A nanobody against immunity protein 8

The target is immunity protein 8 of a polymorphic toxin system from the Rhizobium/Agrobacterium group: MLELRADIIVAISAGETFDIEMDGSETIANVSSDDADIWLQLAIGPKGADWTETFSVRVVTPNRVPFKSDETRIIRIHRYSHDTLLDYLRTAVAACERDTWEGCLEALRVKFLWEWDTPNARKRKR

The starting nanobody, numbered sequentially along its chain: DVQLQESGGGLVQAGGSLRLSCAASGSVLSFAVMGWWRQAPGKEREFVARISKKGKTKLADSVKGRFTISIDSAENTLALQMNRLKPEDTAVYYCFASNEYRYWGQGTQVTVSS

Predicted starting complex, target first:
Amino acid sequence: MLELRADIIVAISAGETFDIEMDGSETIANVSSDDADIWLQLAIGPKGADWTETFSVRVVTPNRVPFKSDETRIIRIHRYSHDTLLDYLRTAVAACERDTWEGCLEALRVKFLWEWDTPNARKRKR
Amino acid sequence: DVQLQESGGGLVQAGGSLRLSCAASGSVLSFAVMGWWRQAPGKEREFVARISKKGKTKLADSVKGRFTISIDSAENTLALQMNRLKPEDTAVYYCFASNEYRYWGQGTQVTVSS
């Protein structure tokens, strides 16, 4: 079983950038427990490796859930708090642990949007 | 469209130094994060370093203590200072910049000879 680690690269809420950490206490100041819409970029890889892969996910409260599901990955949090976000991310990443990185990646791609699954990835294939 | 252009690559002997620069078509402060990745021939790309607009940095363990990442807002550039270079640092180095989308440059070759 490979253990996984995750870092938050950046959080964006209402056009503002926040440098929150998986083990930190800083919060996203412009959200509330009943109104959040946050875009997260994550670095996830095997614990102990010197490399990671980049993923994204959108975190929303019920009032922000889009009527149409599309190519984004969405975490729905009934009542938003900094602690519930971090607990969810830790739990979700741990649930993707497998015996191989390829297995981990397949599980991660279900929950998070892998950067190589996005349209922008094609700009780097030269 | 965001355009990123790397410079400063080249051939250097082991133990030497190089400074890479990345120029952006817009303000470097318009991005939440900027950073560097590298890819050696036949290998997967590897994270090197990133810096947030607020100055928070992260470096890969393999380069920590040898490389320094910085933003020069007056020059509107991202820089990577690479010291005590090793042959294992040989790669194409790519600048990236991120908001809700991630943008990449064309890359600059760094070759470290023994």

Every structure and every change in binding here comes from computation, not measurement.

Step 1. We begin with E100D in the binder's CDR3, and it scores below the starting design. The glutamate rests against the target's W39, while the aspartate variant cannot be placed on the target with confidence. Aspartate keeps the charge but is one carbon shorter, so it may offer too little surface to that aromatic ring. We keep E100.

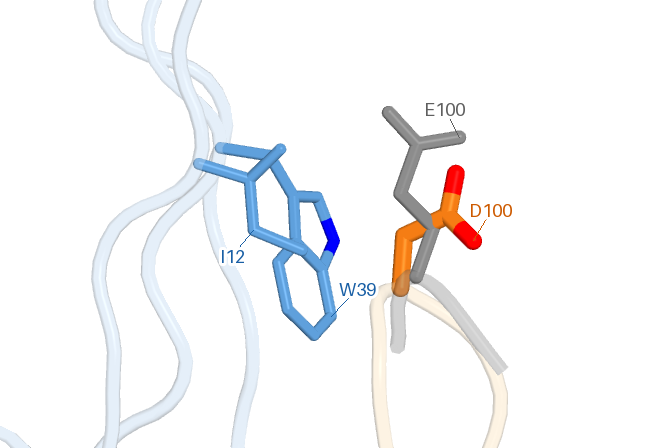
E100D, laid onto the earlier pose beside the target's I12 and W39, with the old side chain gray, the new one orange and target residues blue. Each close-up shows one of several predicted models, with close polar atoms joined by dashes; a bond that most other predictions lack is treated as absent in the text.

Step 2. Next come V33G in CDR1 and N99P in CDR3, and their joint predicted effect is negative. V33 sits against the target's I9 and V10, and N99 only grazes its I12 and W39. The variant's position is uncertain. Glycine removes a hydrophobic side chain and proline constrains the loop; either could be responsible, and both are dropped.

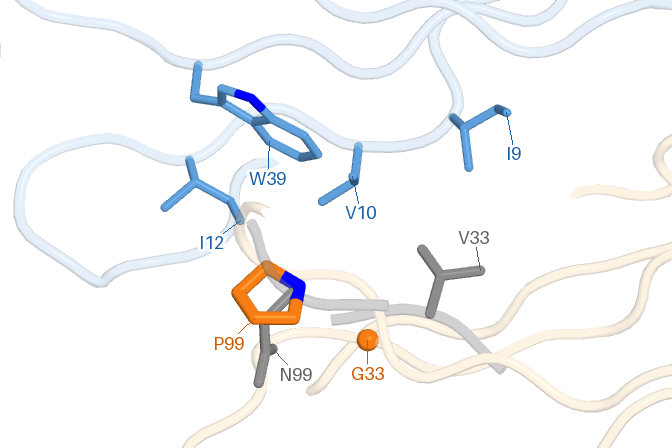
V33G and N99P with the target's I9, V10, I12 and W39.

Step 3. With S52T and K56R, both in CDR2, the modelled interaction gets stronger. Threonine keeps serine's hydrogen bond to the target's D19. Arginine keeps lysine's salt bridge to the target's E21 and adds hydrogen bonds to the backbone of I8 and I9, which suits its broad, donor-rich tip. The binder's W104 also reaches the target's A121. We can't divide the credit here, and both mutations enter the working design.

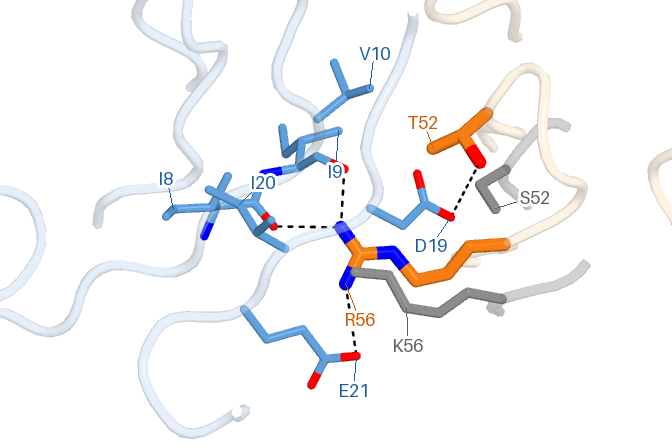
S52T and K56R with the target's I8, I9, D19 and E21.

Step 4. Now take R56A in CDR2 with R102E in CDR3. This variant scores far below the working design. Alanine can make neither R56's backbone hydrogen bonds nor its salt bridge to the target's E21. R102 pairs with the target's E115, so glutamate would put like charges together. No reliable placement emerges, either change could explain it, and neither stays.

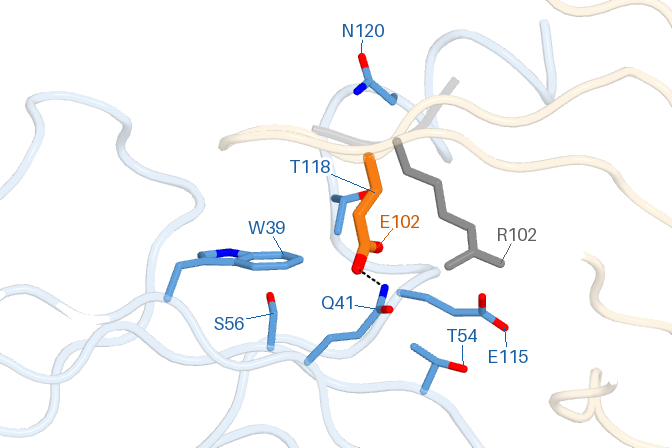
R102E with the target's Q41, T54, S56 and E115.

Step 5. R102W, on its own, is predicted to be helpful. It gives up the salt bridge to the target's E115, but the tryptophan spreads across the target's Q41, T54, F55, S56, E115 and T118, and its backbone hydrogen-bonds to N120. Covering this strand surface and the neighboring helix with a broad ring seems worth more than the charge pair. W102 joins the working design.

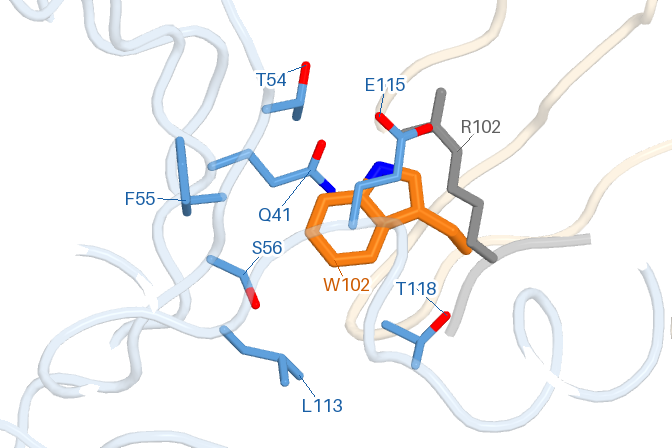
R102W with the target's Q41, T54, F55, S56, E115 and T118.

Step 6. Back in CDR2, R56D is expected to make a much weaker binder. The arginine bonds to the target's backbone at I8 and I9, lies along D19 and pairs with E21. Aspartate cannot donate those hydrogen bonds and would bring negative charge to an acidic patch, which probably explains why the complex is no longer confidently modelled. R56 stays.

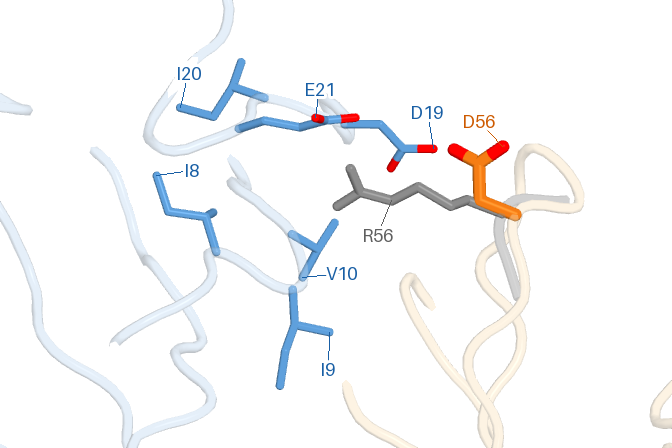
R56D, laid onto the earlier pose, with the target's I8, I9, D19 and E21.

Step 7. W102F in CDR3 scores below the working design. Phenylalanine touches the same target residues as tryptophan, but the backbone hydrogen bond to N120 goes. In the binder's framework, W37 loses the target's W116 and W104 loses N120, while Y94 gains R124. The smaller ring may fill the site less fully and shift the neighboring framework. We keep tryptophan.

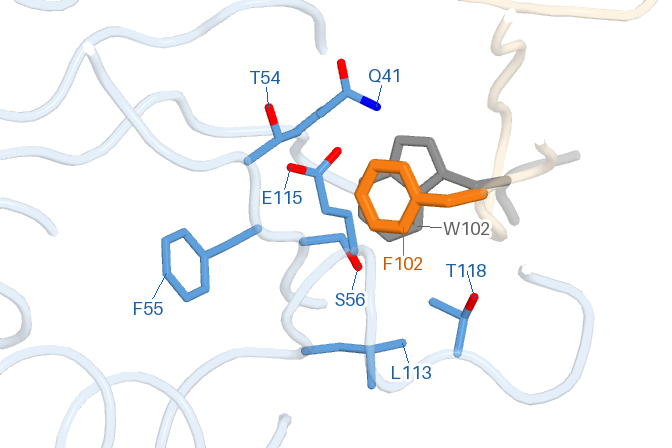
W102F with the target's Q41, T54, F55, S56, E115 and T118.

Step 8. Combine R56M in CDR2 with W102N in CDR3, and the modelled interaction gets much weaker. Methionine is long, but lacks the charge and donors that R56 offers the target's E21 and nearby backbone. Asparagine is too small to cover the surface under W102. The binding arrangement becomes uncertain, and we discard the pair without knowing each mutation's share.

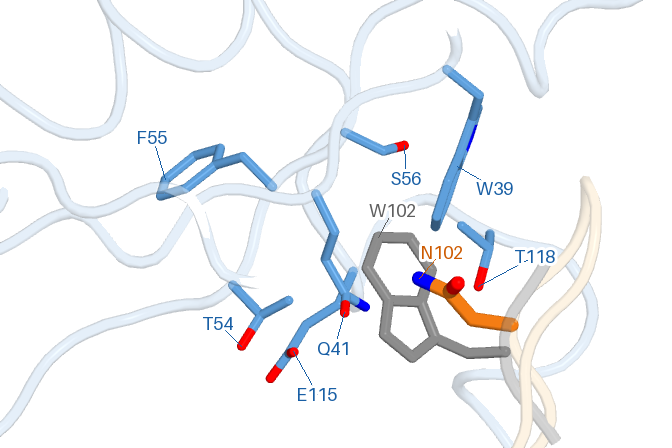
W102N with the target's Q41, T54, F55, S56 and E115.

Step 9. The predicted effect of S98D, in CDR3, is strongly negative. Serine hydrogen-bonds to the target's Q41, and with aspartate the model finds no dependable fit. A larger, charged group may be hard to accommodate where a small hydroxyl meets the strand. S98 remains.

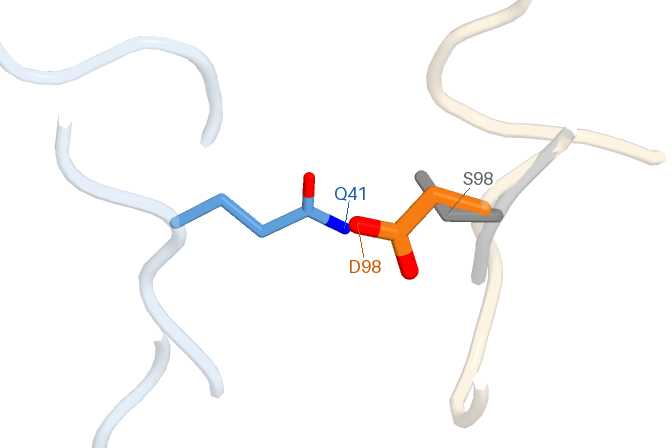
S98D, laid onto the earlier pose, with the target's Q41.

Step 10. V33L in CDR1 and Y101F in CDR3 are together predicted to be very harmful. Leucine keeps valine's contact with the target's I9 but loses V10. Residue 101 leaves the target's W39 for E71, T72 and L113. The binder's R56 gains a salt bridge to the target's D19, while W102 loses its bond to N120. These shifts don't clearly explain so large a drop, and neither mutation is kept.

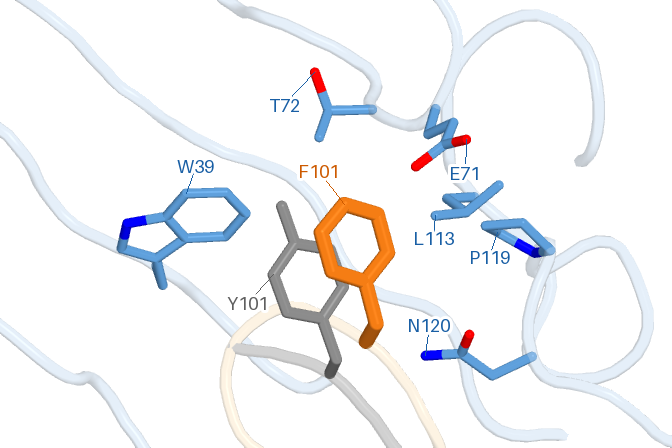
Y101F with the target's W39, E71, T72 and L113.

Step 11. With W102L in CDR3, the variant scores far below the working design. Tryptophan's broad contact with the target, from Q41 and F55 across to E115, gives way to an uncertain placement. Leucine is hydrophobic too, so that property alone seems insufficient. Since phenylalanine costs less, the site appears to favor a large, flat ring. W102 stays.

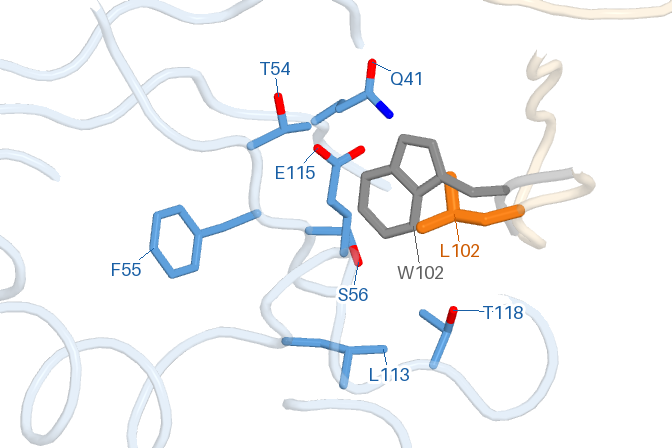
W102L with the target's Q41, T54, F55, S56, E115 and T118.

Step 12. Over in CDR1, A32D makes the modelled interaction much weaker. Alanine's methyl group nestles against the target's V10 and I12, and the aspartate variant has no trustworthy position. Pressing a carboxylate against these hydrophobic side chains would probably strip away its water with nothing to compensate. We keep alanine.

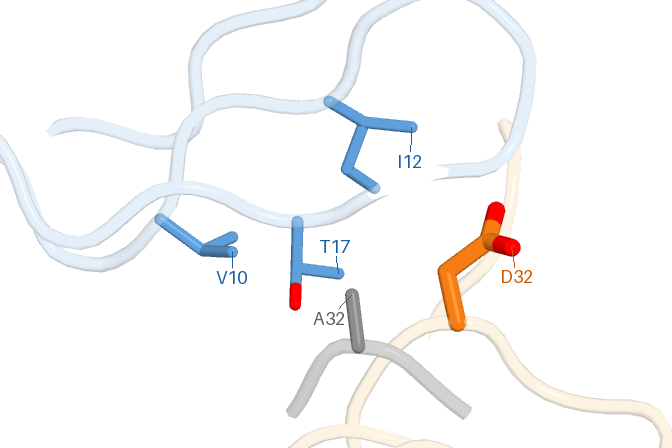
A32D with the target's V10, I12 and T17.

Step 13. E100Y, in CDR3, is expected to give a stronger binder. Glutamate lies against the target's W39; tyrosine adds S56, V57, T72 and L113. Its backbone hydrogen-bonds to the target's S56, and its hydroxyl to the backbone of R73. The binder's N99 and Y101 gain the target's I12 and L113, respectively, though V33 loses I9, and W102 and W104 both lose N120. A ring with a polar tip seems to fill space that neither acidic residue can. Y100 is carried forward.

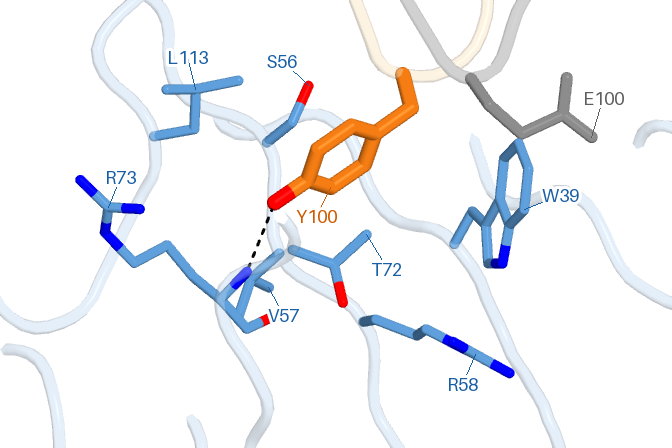
E100Y with the target's W39, S56, V57, T72, R73 and L113.

Step 14. T52S restores the original CDR2 residue, and its predicted effect is negative. Threonine by now only brushes the target's I9, V10 and D19. Serine regains a hydrogen bond to D19, but the binder's A32 loses the target's V10. Threonine's methyl group may help seat the neighboring loops, so a new hydrogen bond need not mean a better design. T52 stays.

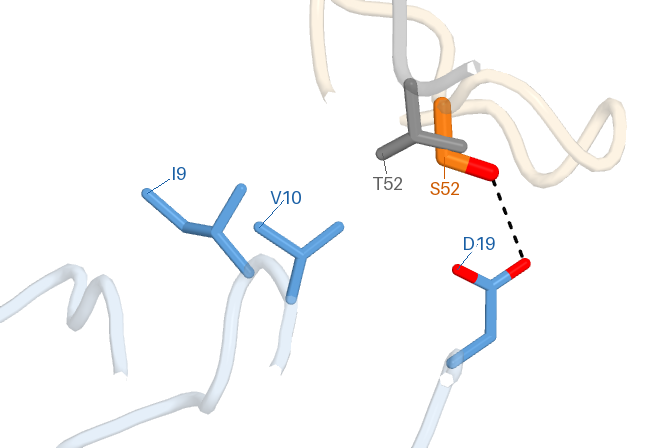
T52S with the target's I9, V10 and D19.

Step 15. Within CDR2, the pair K54R and R56P scores far below the working design. K54 hydrogen-bonds to the target's backbone at T17, which arginine could in principle also do. Proline cannot replace R56's bonds to the target's I8, I9 and E21, and may distort the loop. It is the likelier cause of the unreliable fit, though this pair cannot establish that. Both are dropped.

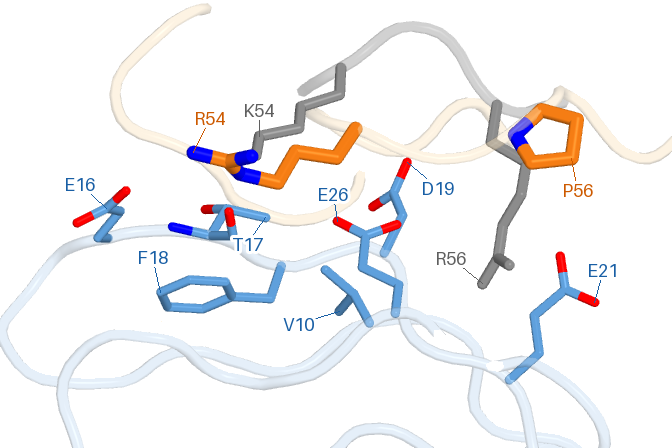
K54R and R56P, laid onto the earlier pose, with the target's T17, D19 and E21.

Step 16. N99T in CDR3 is predicted to be harmful. Both residues hydrogen-bond through their backbone to the target's Q41, but threonine loses asparagine's contact with I12, while the binder's W104 regains the target's N120. The shorter, branched side chain may simply not reach I12. We keep N99.

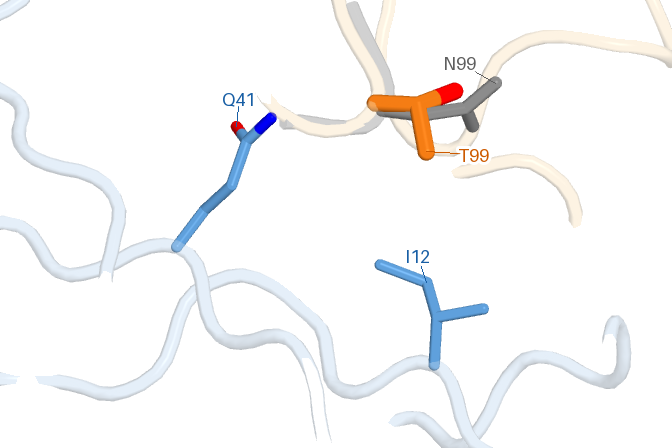
N99T with the target's I12 and Q41.

The best design carries S52T, K56R, E100Y and R102W. It scores far above the start, and its interface is predicted with confidence: DVQLQESGGGLVQAGGSLRLSCAASGSVLSFAVMGWWRQAPGKEREFVARITKKGRTKLADSVKGRFTISIDSAENTLALQMNRLKPEDTAVYYCFASNYYWYWGQGTQVTVSS

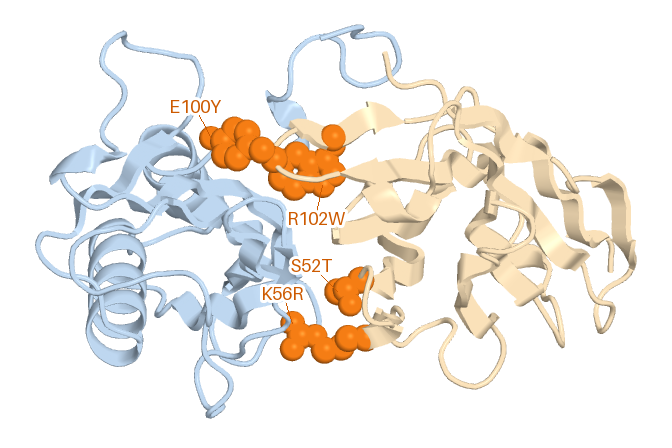
The final complex, with the target pale blue, the binder pale orange and the side chains that differ from the start as orange spheres.

So what does this target want? The predictions favor large aromatics in CDR3: tyrosine at binder position 100, against the target's W39, V57 and L113, and tryptophan at 102, across its Q41, T54 to S56, and E115. In CDR2 they favor arginine at 56, linking the target's E21 with the backbone of I8 and I9, and threonine over serine at 52.

Around these, they favor a small nonpolar side chain at binder position 32, facing the target's V10 and I12, with serine at 98 and asparagine at 99 beside its Q41. The binder's V33, K54 and Y101 also touch the target, but are changed only in pairs, so their own requirements remain open.

The predictions disfavor aspartate at binder positions 32, 56, 98 and 100, smaller replacements for W102, and every variant tried that gives up R56. Even conservative swaps can cost predicted affinity, so shape and reach appear to matter here as much as chemical class.